User: The target is an HTH cro/C1-type domain-containing protein, possibly just one domain of it, and the binder is a nanobody.

Target sequence: MPRSTGSPPWVVDNRRRVGEQIRAARLRAQLTQEAVANRCEMERPNYVRIERGQASATLDTLFLIANALGVPLADLVR

Starting nanobody: QVQLQESGGGLVQPGGSLRLSCAASGSISSISLIGWYRQAPGKQREQVATISSSGKLYYADSVKGRFTISRDNAKNTVYLQMNSLKPEDTAVYYCNAWKRGPYGVGTDSWGQGTQVTVSS

In silico complex, binder last:
Amino acid sequence: MPRSTGSPPWVVDNRRRVGEQIRAARLRAQLTQEAVANRCEMERPNYVRIERGQASATLDTLFLIANALGVPLADLVR
Amino acid sequence: QVQLQESGGGLVQPGGSLRLSCAASGSISSISLIGWYRQAPGKQREQVATISSSGKLYYADSVKGRFTISRDNAKNTVYLQMNSLKPEDTAVYYCNAWKRGPYGVGTDSWGQGTQVTVSS
């Protein structure tokens, strides 16, 4: 069976909030989106979509981002 | 962790060259990503050039073909050769060493910065 076409609104809202916390942590670290993407070995557009809540990042990707930003993943997903 | 000290900044005319050095207090061979960032007044600090532990290079589009990053692991030193300098290259240049850590926590070391000024 095909999967449904979208996440429930409350999930999208939380993904957006996590993206905002990632952005805030990046700005505190004084890193550009390109610098974080380089540390994560990912393409900058893919990283930008995560910050905007427009992509459902995998757990592995979230650990890469936390590592790149120098913060525990817990701080990003509160 | 490692302490970083930049040198080699200064005042130079457009078209000139400078070589920045970043001396580390410890081994740089295990650092995940090491390189140079810059910050001009009123702008966000941007990545200029980095080299990974595996030797992978990154250059910002604005410096490709003009800047070259290199490292000497035996001397624990990273260099930035800056040729064909432009006024737009005027900034404080920072050395940065970033090391992946366990449990999703990487570690940054930043130098104090060295001023590069390109003007007539």
């Amino acid at each position: 069976m095909p999967r449904s076409t979208g996440s429930p609104p409350w999930v999208v809202d939380n993904r957006r909030r996590v993206g905002e916390q990632i952005r805030a942590a990046r700005l505190r670290a004084q890193l550009t989106q390109e610098a974080v993407a380089n540390r994560c070995e990912m393409e900058r557009p893919n990283y930008v979509r995560i910050e905007r809540g427009q992509a459902s990042a995998t757990l592995d990707t979230l650990f890469l981002i936390a590592n790149a930003l120098g913060v525990p993943l817990a701080d990003l997903v509160r | 962790q490692v302490q970083l000290q930049e040198s080699g900044g200064g005042l130079v005319q457009p078209g000139g060259s400078l070589r920045l050095s970043c001396a580390a207090s410890g081994s740089i061979s295990s650092i995940s990503l090491i390189g140079w960032y810059r910050q001009a007044p009123g702008k966000q600090r941007e990545q200029v050039a980095t080299i990974s532990s595996s030797g992978k290079l990154y250059y910002a589009d604005s410096v490709k073909g003009r800047f070259t990053i290199s490292r000497d692991n035996a001397k624990n030193t990273v260099y930035l050769q800056m040729n064909s300098l432009k006024p737009e290259d005027t900034a404080v240049y920072y050395c940065n060493a970033w090391k992946r850590g366990p449990y999703g926590v990487g570690t940054d070391s930043w130098g104090q910065g060295t001023q590069v000024t390109v003007s007539s």

Where do they meet?

Expert: The site spans the target's helices and loops, around Ala29 to Glu41 and Phe63 to Pro72. The nanobody approaches with its framework and its CDR loops, chiefly CDR2 and CDR3. Numbering is sequential along each chain, not an antibody scheme. All structures and binding changes here come from a model's predictions of each interface, not from measurement. Each mutant is compared with the baseline, the best design so far.

User: Take threonine in place of Tyr58, lysine in place of Arg100 and isoleucine in place of Gly104. On the target, Tyr58 lies against Glu34 and Asn38 and hydrogen-bonds to Glu34, Arg100 forms a salt bridge with Glu41, and Gly104 bonds backbone to backbone with Asn67.

Expert: Predicted affinity decreases. Thr58 keeps only the target's Asn38, the salt bridge goes, and Ile104 merely grazes Asn67. Any of these losses could be responsible.

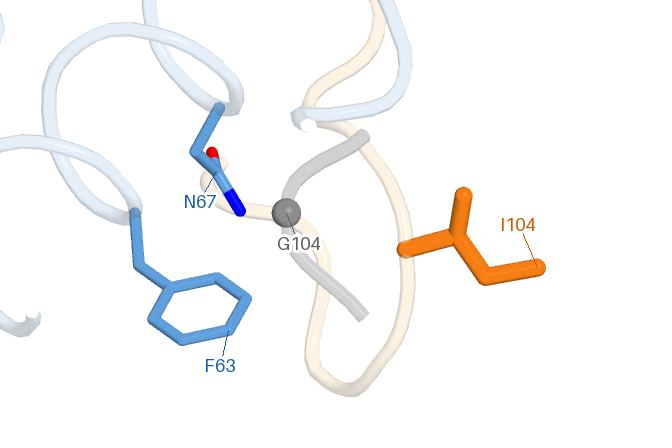
Isoleucine in place of Gly104 near target Phe63 and Asn67, with the old residue gray, the new one orange and the target blue. Throughout, dashed lines are the polar contacts of just the one model drawn; the text goes by what most predictions agree on, which may be fewer bonds.

User: What about proline in place of Val105, in CDR3? The valine rests on target Gly70, Val71 and Pro72.

Expert: That is predicted to be neutral. Proline still covers Gly70 and Val71, though the binder's Trp98 and Gly104 lose hydrogen bonds to the target's Asn67 backbone. Those bonds seem dispensable here.

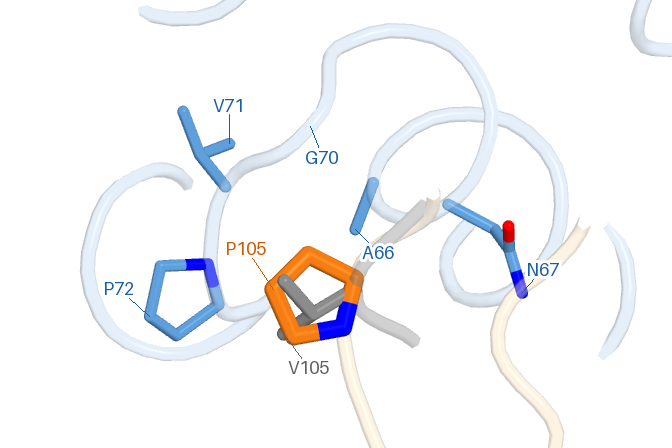
Proline in place of Val105, with target Gly70, Val71 and Pro72.

User: Try methionine in place of Leu33, glycine in place of Tyr58 and leucine in place of Val105. Leu33, in CDR1, brushes target Asn38 and Arg39, while the others sit as before.

Expert: Predicted binding is reduced. Met33 fits closer to Asn38 and Arg39, but Gly58 hardly reaches the target, Leu105 leaves the Gly70 loop, and some framework contacts go. The cost cannot be assigned to one change.

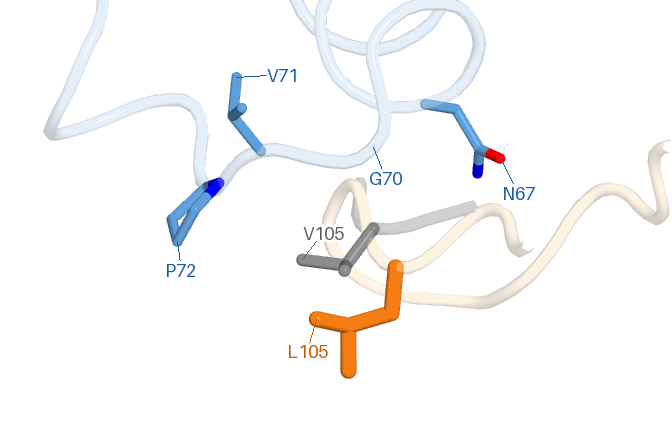
Leucine in place of Val105, with target Asn67, Gly70, Val71 and Pro72.

User: And phenylalanine in place of Leu33 alone, given that light touch on target Asn38 and Arg39?

Expert: It is predicted to be harmful. The ring presses on both, while the binder's Gln47 and Thr50 lose their hydrogen bonds to Asn38. Its bulk probably disturbs that polar arrangement.

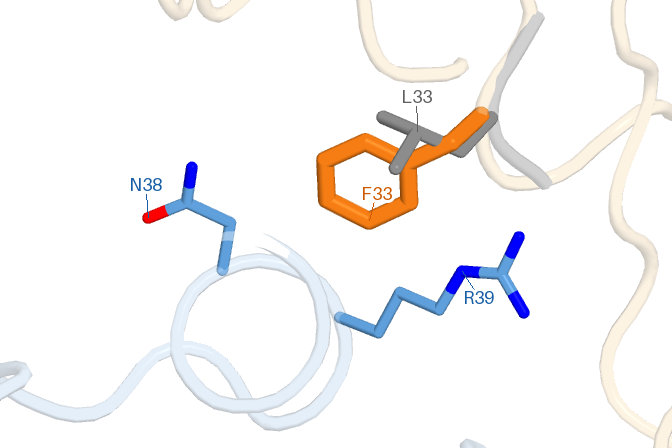
Phenylalanine in place of Leu33, with target Asn38 and Arg39.

User: How about serine in place of Gly101, whose backbone hydrogen-bonds to target Asn67?

Expert: Predicted affinity increases, and this mutant becomes the baseline. Serine makes the same bond, so its contacts don't explain the gain. Being less flexible than glycine, it may steady CDR3.

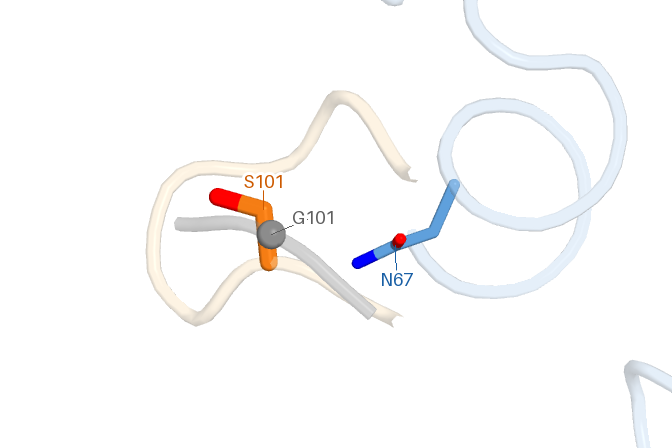
Serine in place of Gly101, with target Asn67.

User: Consider phenylalanine in place of Tyr58, in CDR2. The tyrosine now lies against target Glu34 and Asn38 without a hydrogen bond.

Expert: Predicted binding is unchanged, so tyrosine stays. Phenylalanine covers the same residues, suggesting that the ring matters more than its hydroxyl.

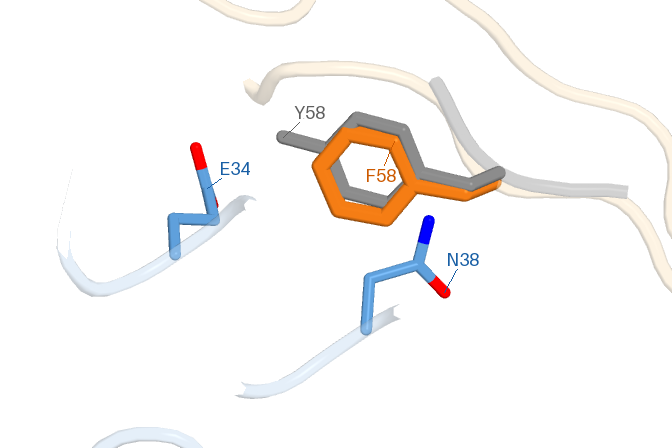
Phenylalanine in place of Tyr58, with target Glu34 and Asn38.

User: What does valine in place of Gly106 do? The glycine's backbone hydrogen-bonds to target Asn67, including its backbone.

Expert: The change is predicted to be deleterious. Val106 loses those bonds and leans on target Gly70, which the binder's Val105 no longer covers. A side chain probably keeps the loop from lying close to Asn67.

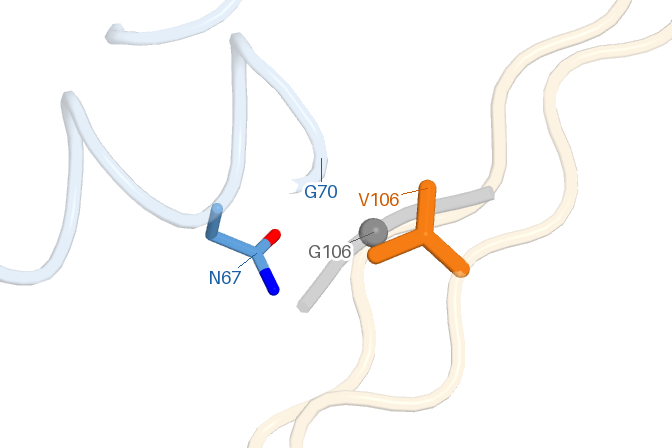
Valine in place of Gly106, with target Asn67 and Gly70.

User: Suppose we put tyrosine in place of Leu33, which now rests on target Arg39.

Expert: Predicted affinity decreases. Tyrosine contacts Arg39 and bonds to the Asn38 backbone, but the binder's Gln47 loses its bond to Asn38, and Tyr37 its bond to Arg39. As with phenylalanine, a ring seems to crowd its neighbors.

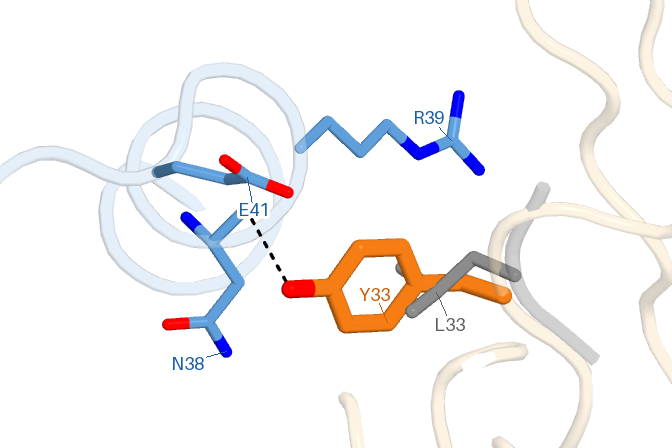
Tyrosine in place of Leu33, with target Asn38, Arg39 and Glu41.

User: Now combine phenylalanine in place of Ile31, lysine in place of Ser54 and phenylalanine in place of Tyr58. Only Tyr58 has steady contacts, with target Glu34 and Asn38.

Expert: This is predicted to be beneficial, and all three carry forward. Phe58 keeps those contacts, while the binder's Phe31 and Lys54 make no lasting ones. Phe58 alone is predicted to be neutral, which points to the other changes or the combination, but the contacts offer no explanation.

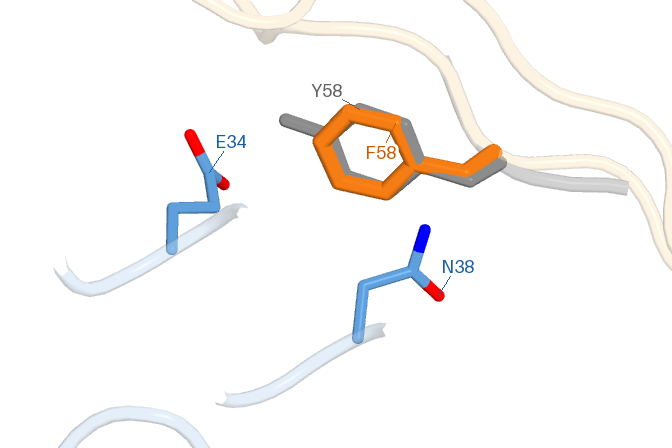
Phenylalanine in place of Tyr58 in the combined mutant, with target Glu34 and Asn38.

User: What of isoleucine in place of Val105, still on target Gly70, Val71 and Pro72?

Expert: It is predicted to be harmless, with no gain, so valine stays. Isoleucine covers the same patch, which apparently accepts several compact nonpolar side chains.

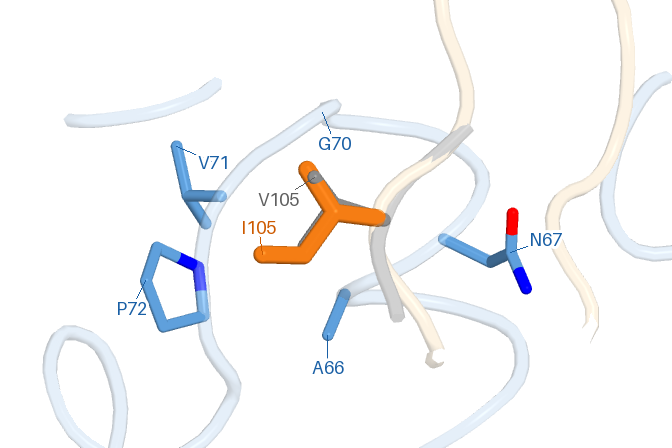
Isoleucine in place of Val105, with target Gly70, Val71 and Pro72.

User: Take tyrosine in place of Phe58, tyrosine in place of Arg100 and proline in place of Gly104. On the target, Phe58 covers Glu34 and Asn38, Arg100 now bonds to the Arg39 backbone, and Gly104 skims Asn67.

Expert: Predicted binding is greatly reduced. Tyr58 keeps its contacts, Tyr100 trades the bond for contact with Asn67, and Pro104 touches the target only lightly. Since either ring serves at 58, the CDR3 changes are the likelier cause, though they can't be separated.

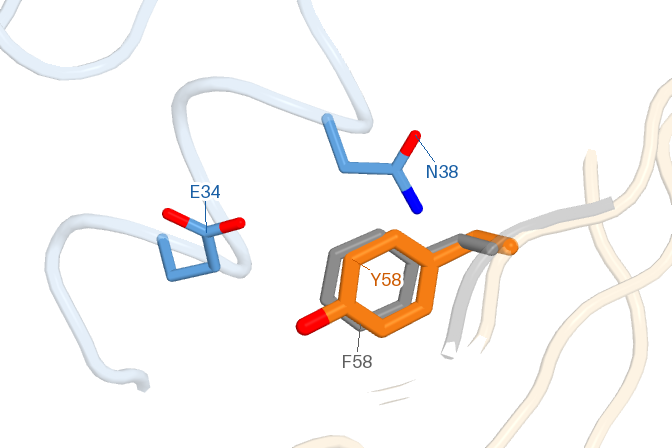
Tyrosine in place of Phe58, with target Glu34 and Asn38.

User: How does arginine in place of Gly106 fare, with the glycine still bonded to target Asn67?

Expert: Predicted affinity decreases sharply. The bonds vanish, arginine scarcely reaches target Gly70, and the binder's Val105 slips off Gly70 and Val71. Again there seems to be no room for a side chain.

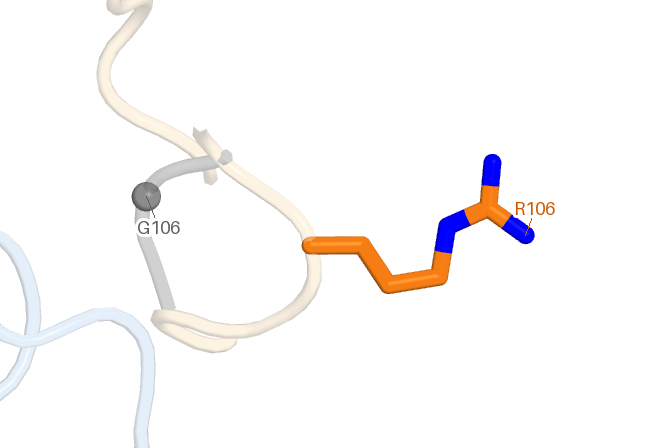
Arginine in place of Gly106, with the old binder laid onto the new pose and no target residue near enough to draw.

User: And tyrosine in place of Ser101, whose backbone bonds to target Asn67?

Expert: That is predicted to be harmful. The bond survives, so the contacts leave the loss unexplained. The loop may simply prefer a small side chain here.

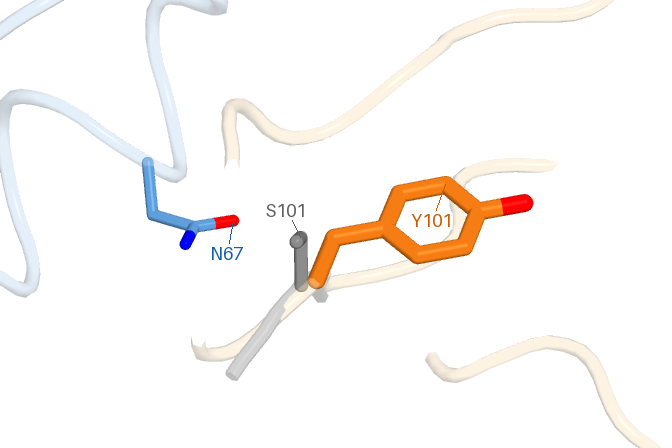
Tyrosine in place of Ser101, with target Asn67.

User: Try valine in place of Asp108, the CDR3 residue that forms a salt bridge with target Arg39.

Expert: It is predicted to be strongly deleterious. The model cannot place this mutant reliably, so its contacts are uncertain. Valine cannot balance the arginine's positive charge, which suggests that the salt bridge anchors the complex.

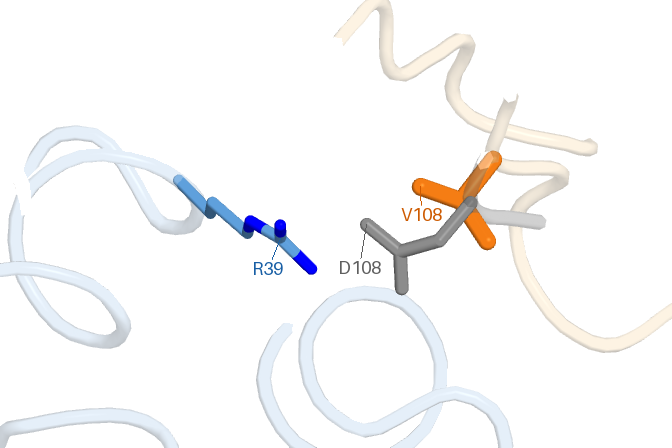
Valine in place of Asp108, with target Arg39.

User: What about threonine in place of Tyr103, a CDR3 residue with no steady hold on the target?

Expert: Predicted binding is improved, making this the new baseline. Threonine has no lasting contact either, so any benefit is presumably indirect, perhaps through the loop's shape.

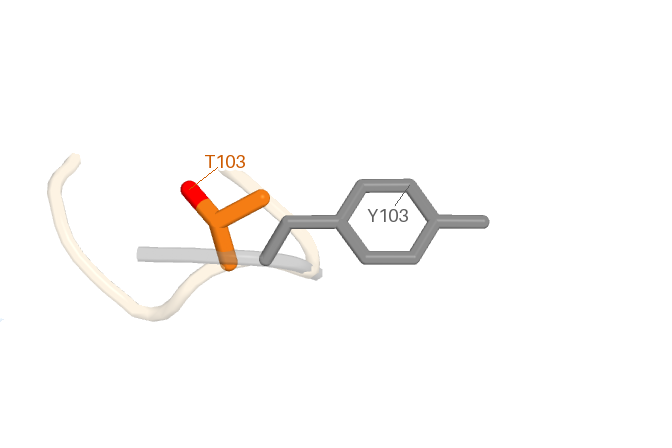
Threonine in place of Tyr103, with no target residue near enough to draw.

User: Consider tyrosine in place of Trp98, which lies against target Arg39 and Ala68.

Expert: Predicted affinity decreases. Tyrosine keeps both and adds hydrogen bonds to the target's Asn67 and Ala68 backbone, but the binder's Tyr37 and Arg45 lose bonds to target Arg39 and Ala29. Tryptophan's broader ring may seat the whole nanobody better.

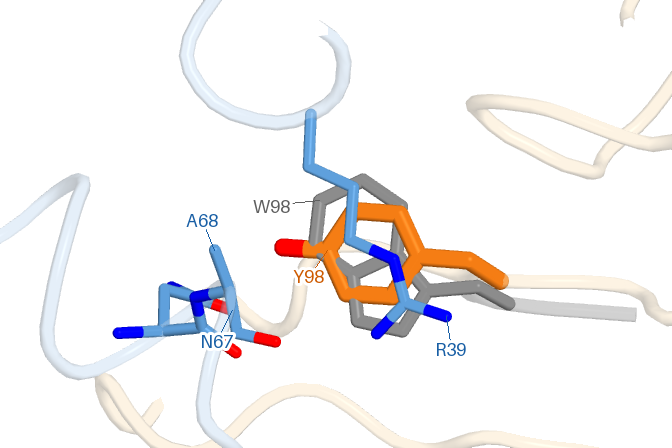
Tyrosine in place of Trp98, with target Arg39, Asn67 and Ala68.

User: Now take tyrosine in place of Trp98 with leucine in place of Ser101 and histidine in place of Gly104. Trp98 sits as before, and the others bond to target Asn67 through their backbones.

Expert: The mutant is predicted to be very harmful. Tyr98 again adds hydrogen bonds and Leu101 keeps its own, but His104 leaves Asn67 for target Phe63 and Pro72. The drop exceeds that of Tyr98 alone, so one or both added changes probably contribute.

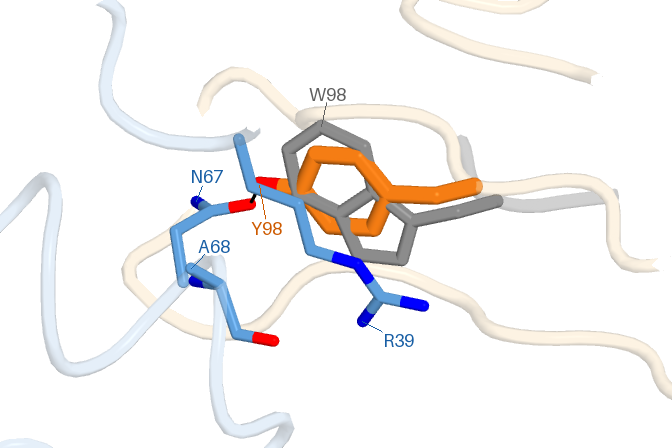
Tyrosine in place of Trp98 in the combined mutant, with target Arg39, Asn67 and Ala68.

User: What happens with proline in place of Phe58, the ring on target Glu34 and Asn38?

Expert: Predicted binding is reduced. Proline makes no steady contact, and the binder's Leu33 and Gln47 also ease away from Asn38, although Leu57 moves in. Losing the ring is the likely cost, and proline may distort the backbone too.

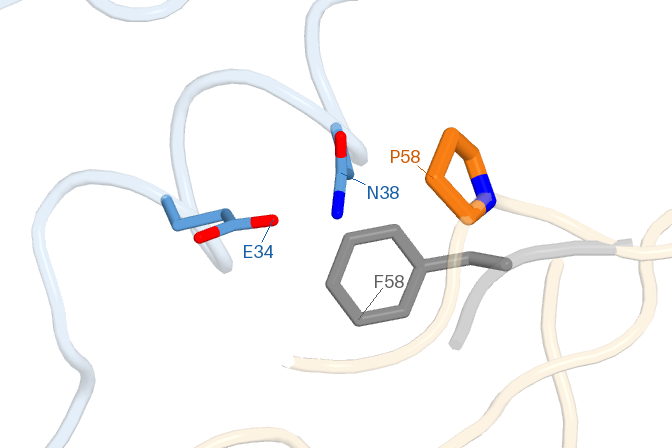
Proline in place of Phe58, with target Glu34 and Asn38.

User: Try arginine in place of Phe58, lysine in place of Arg100 and leucine in place of Gly106. On the target, these hold Glu34 and Asn38, the Arg39 backbone, and Asn67, respectively.

Expert: Predicted affinity decreases steeply. Arg58 bonds to Asn38 but leaves Glu34, Lys100 makes only glancing contacts, and Leu106 loses the Asn67 bonds. That fits the other replacements of Gly106, though no change is isolated here.

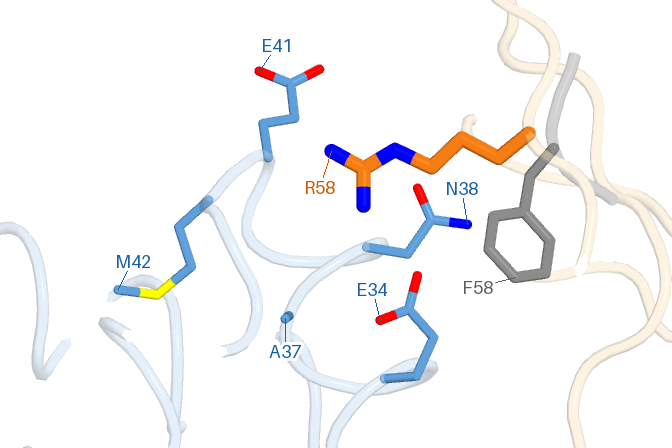
Arginine in place of Phe58, with target Glu34, Asn38 and Glu41.

User: Which design is best overall?

Expert: The one carrying Phe31, Lys54, Phe58, Ser101 and Thr103. Its predicted binding is greatly improved over the start, and its interface is modelled with confidence.

Final nanobody: QVQLQESGGGLVQPGGSLRLSCAASGSISSFSLIGWYRQAPGKQREQVATISSKGKLFYADSVKGRFTISRDNAKNTVYLQMNSLKPEDTAVYYCNAWKRSPTGVGTDSWGQGTQVTVSS

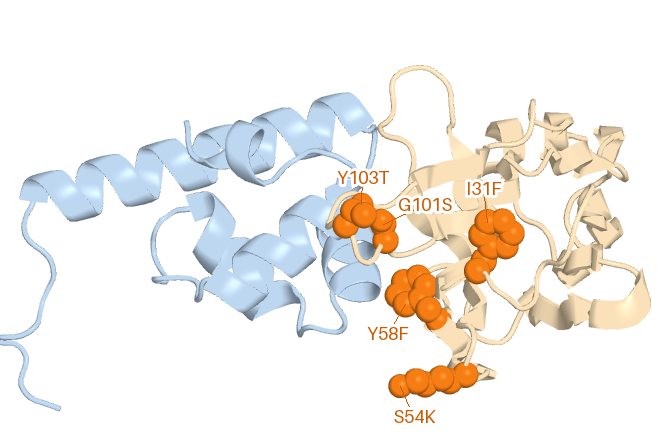
The final complex, with the target pale blue, the binder pale orange and the side chains that differ from the start as orange spheres.

User: So what does this target want from a binder?

Expert: The predictions favor surrounding the target's Arg39 with an acidic side chain at binder position 108, tryptophan at 98 and hydrogen bonds from Tyr37 and Asn96. Along target Asn67, they favor a closely fitting CDR3 backbone, with glycine at 106 and a small serine at 101. Valine, isoleucine or proline at 105 suits the loop beginning at target Gly70.

At target Glu34 and Asn38, they favor phenylalanine or tyrosine at 58, with Gln47 and Thr50 free to bond to Asn38. The framework's Gln44 and Arg45 hold the target backbone from Ala29 to Leu31, though neither is varied here. Keeping Arg100 and Gly104 is prudent, but their replacements appear only in combinations.

The predictions disfavor aromatic rings at 33, tyrosine at 98 or 101, proline at 58, side chains at 106 and loss of the charge at 108. Extra contacts can come at the expense of neighboring ones, while positions without steady contact, such as 103, can still raise predicted affinity.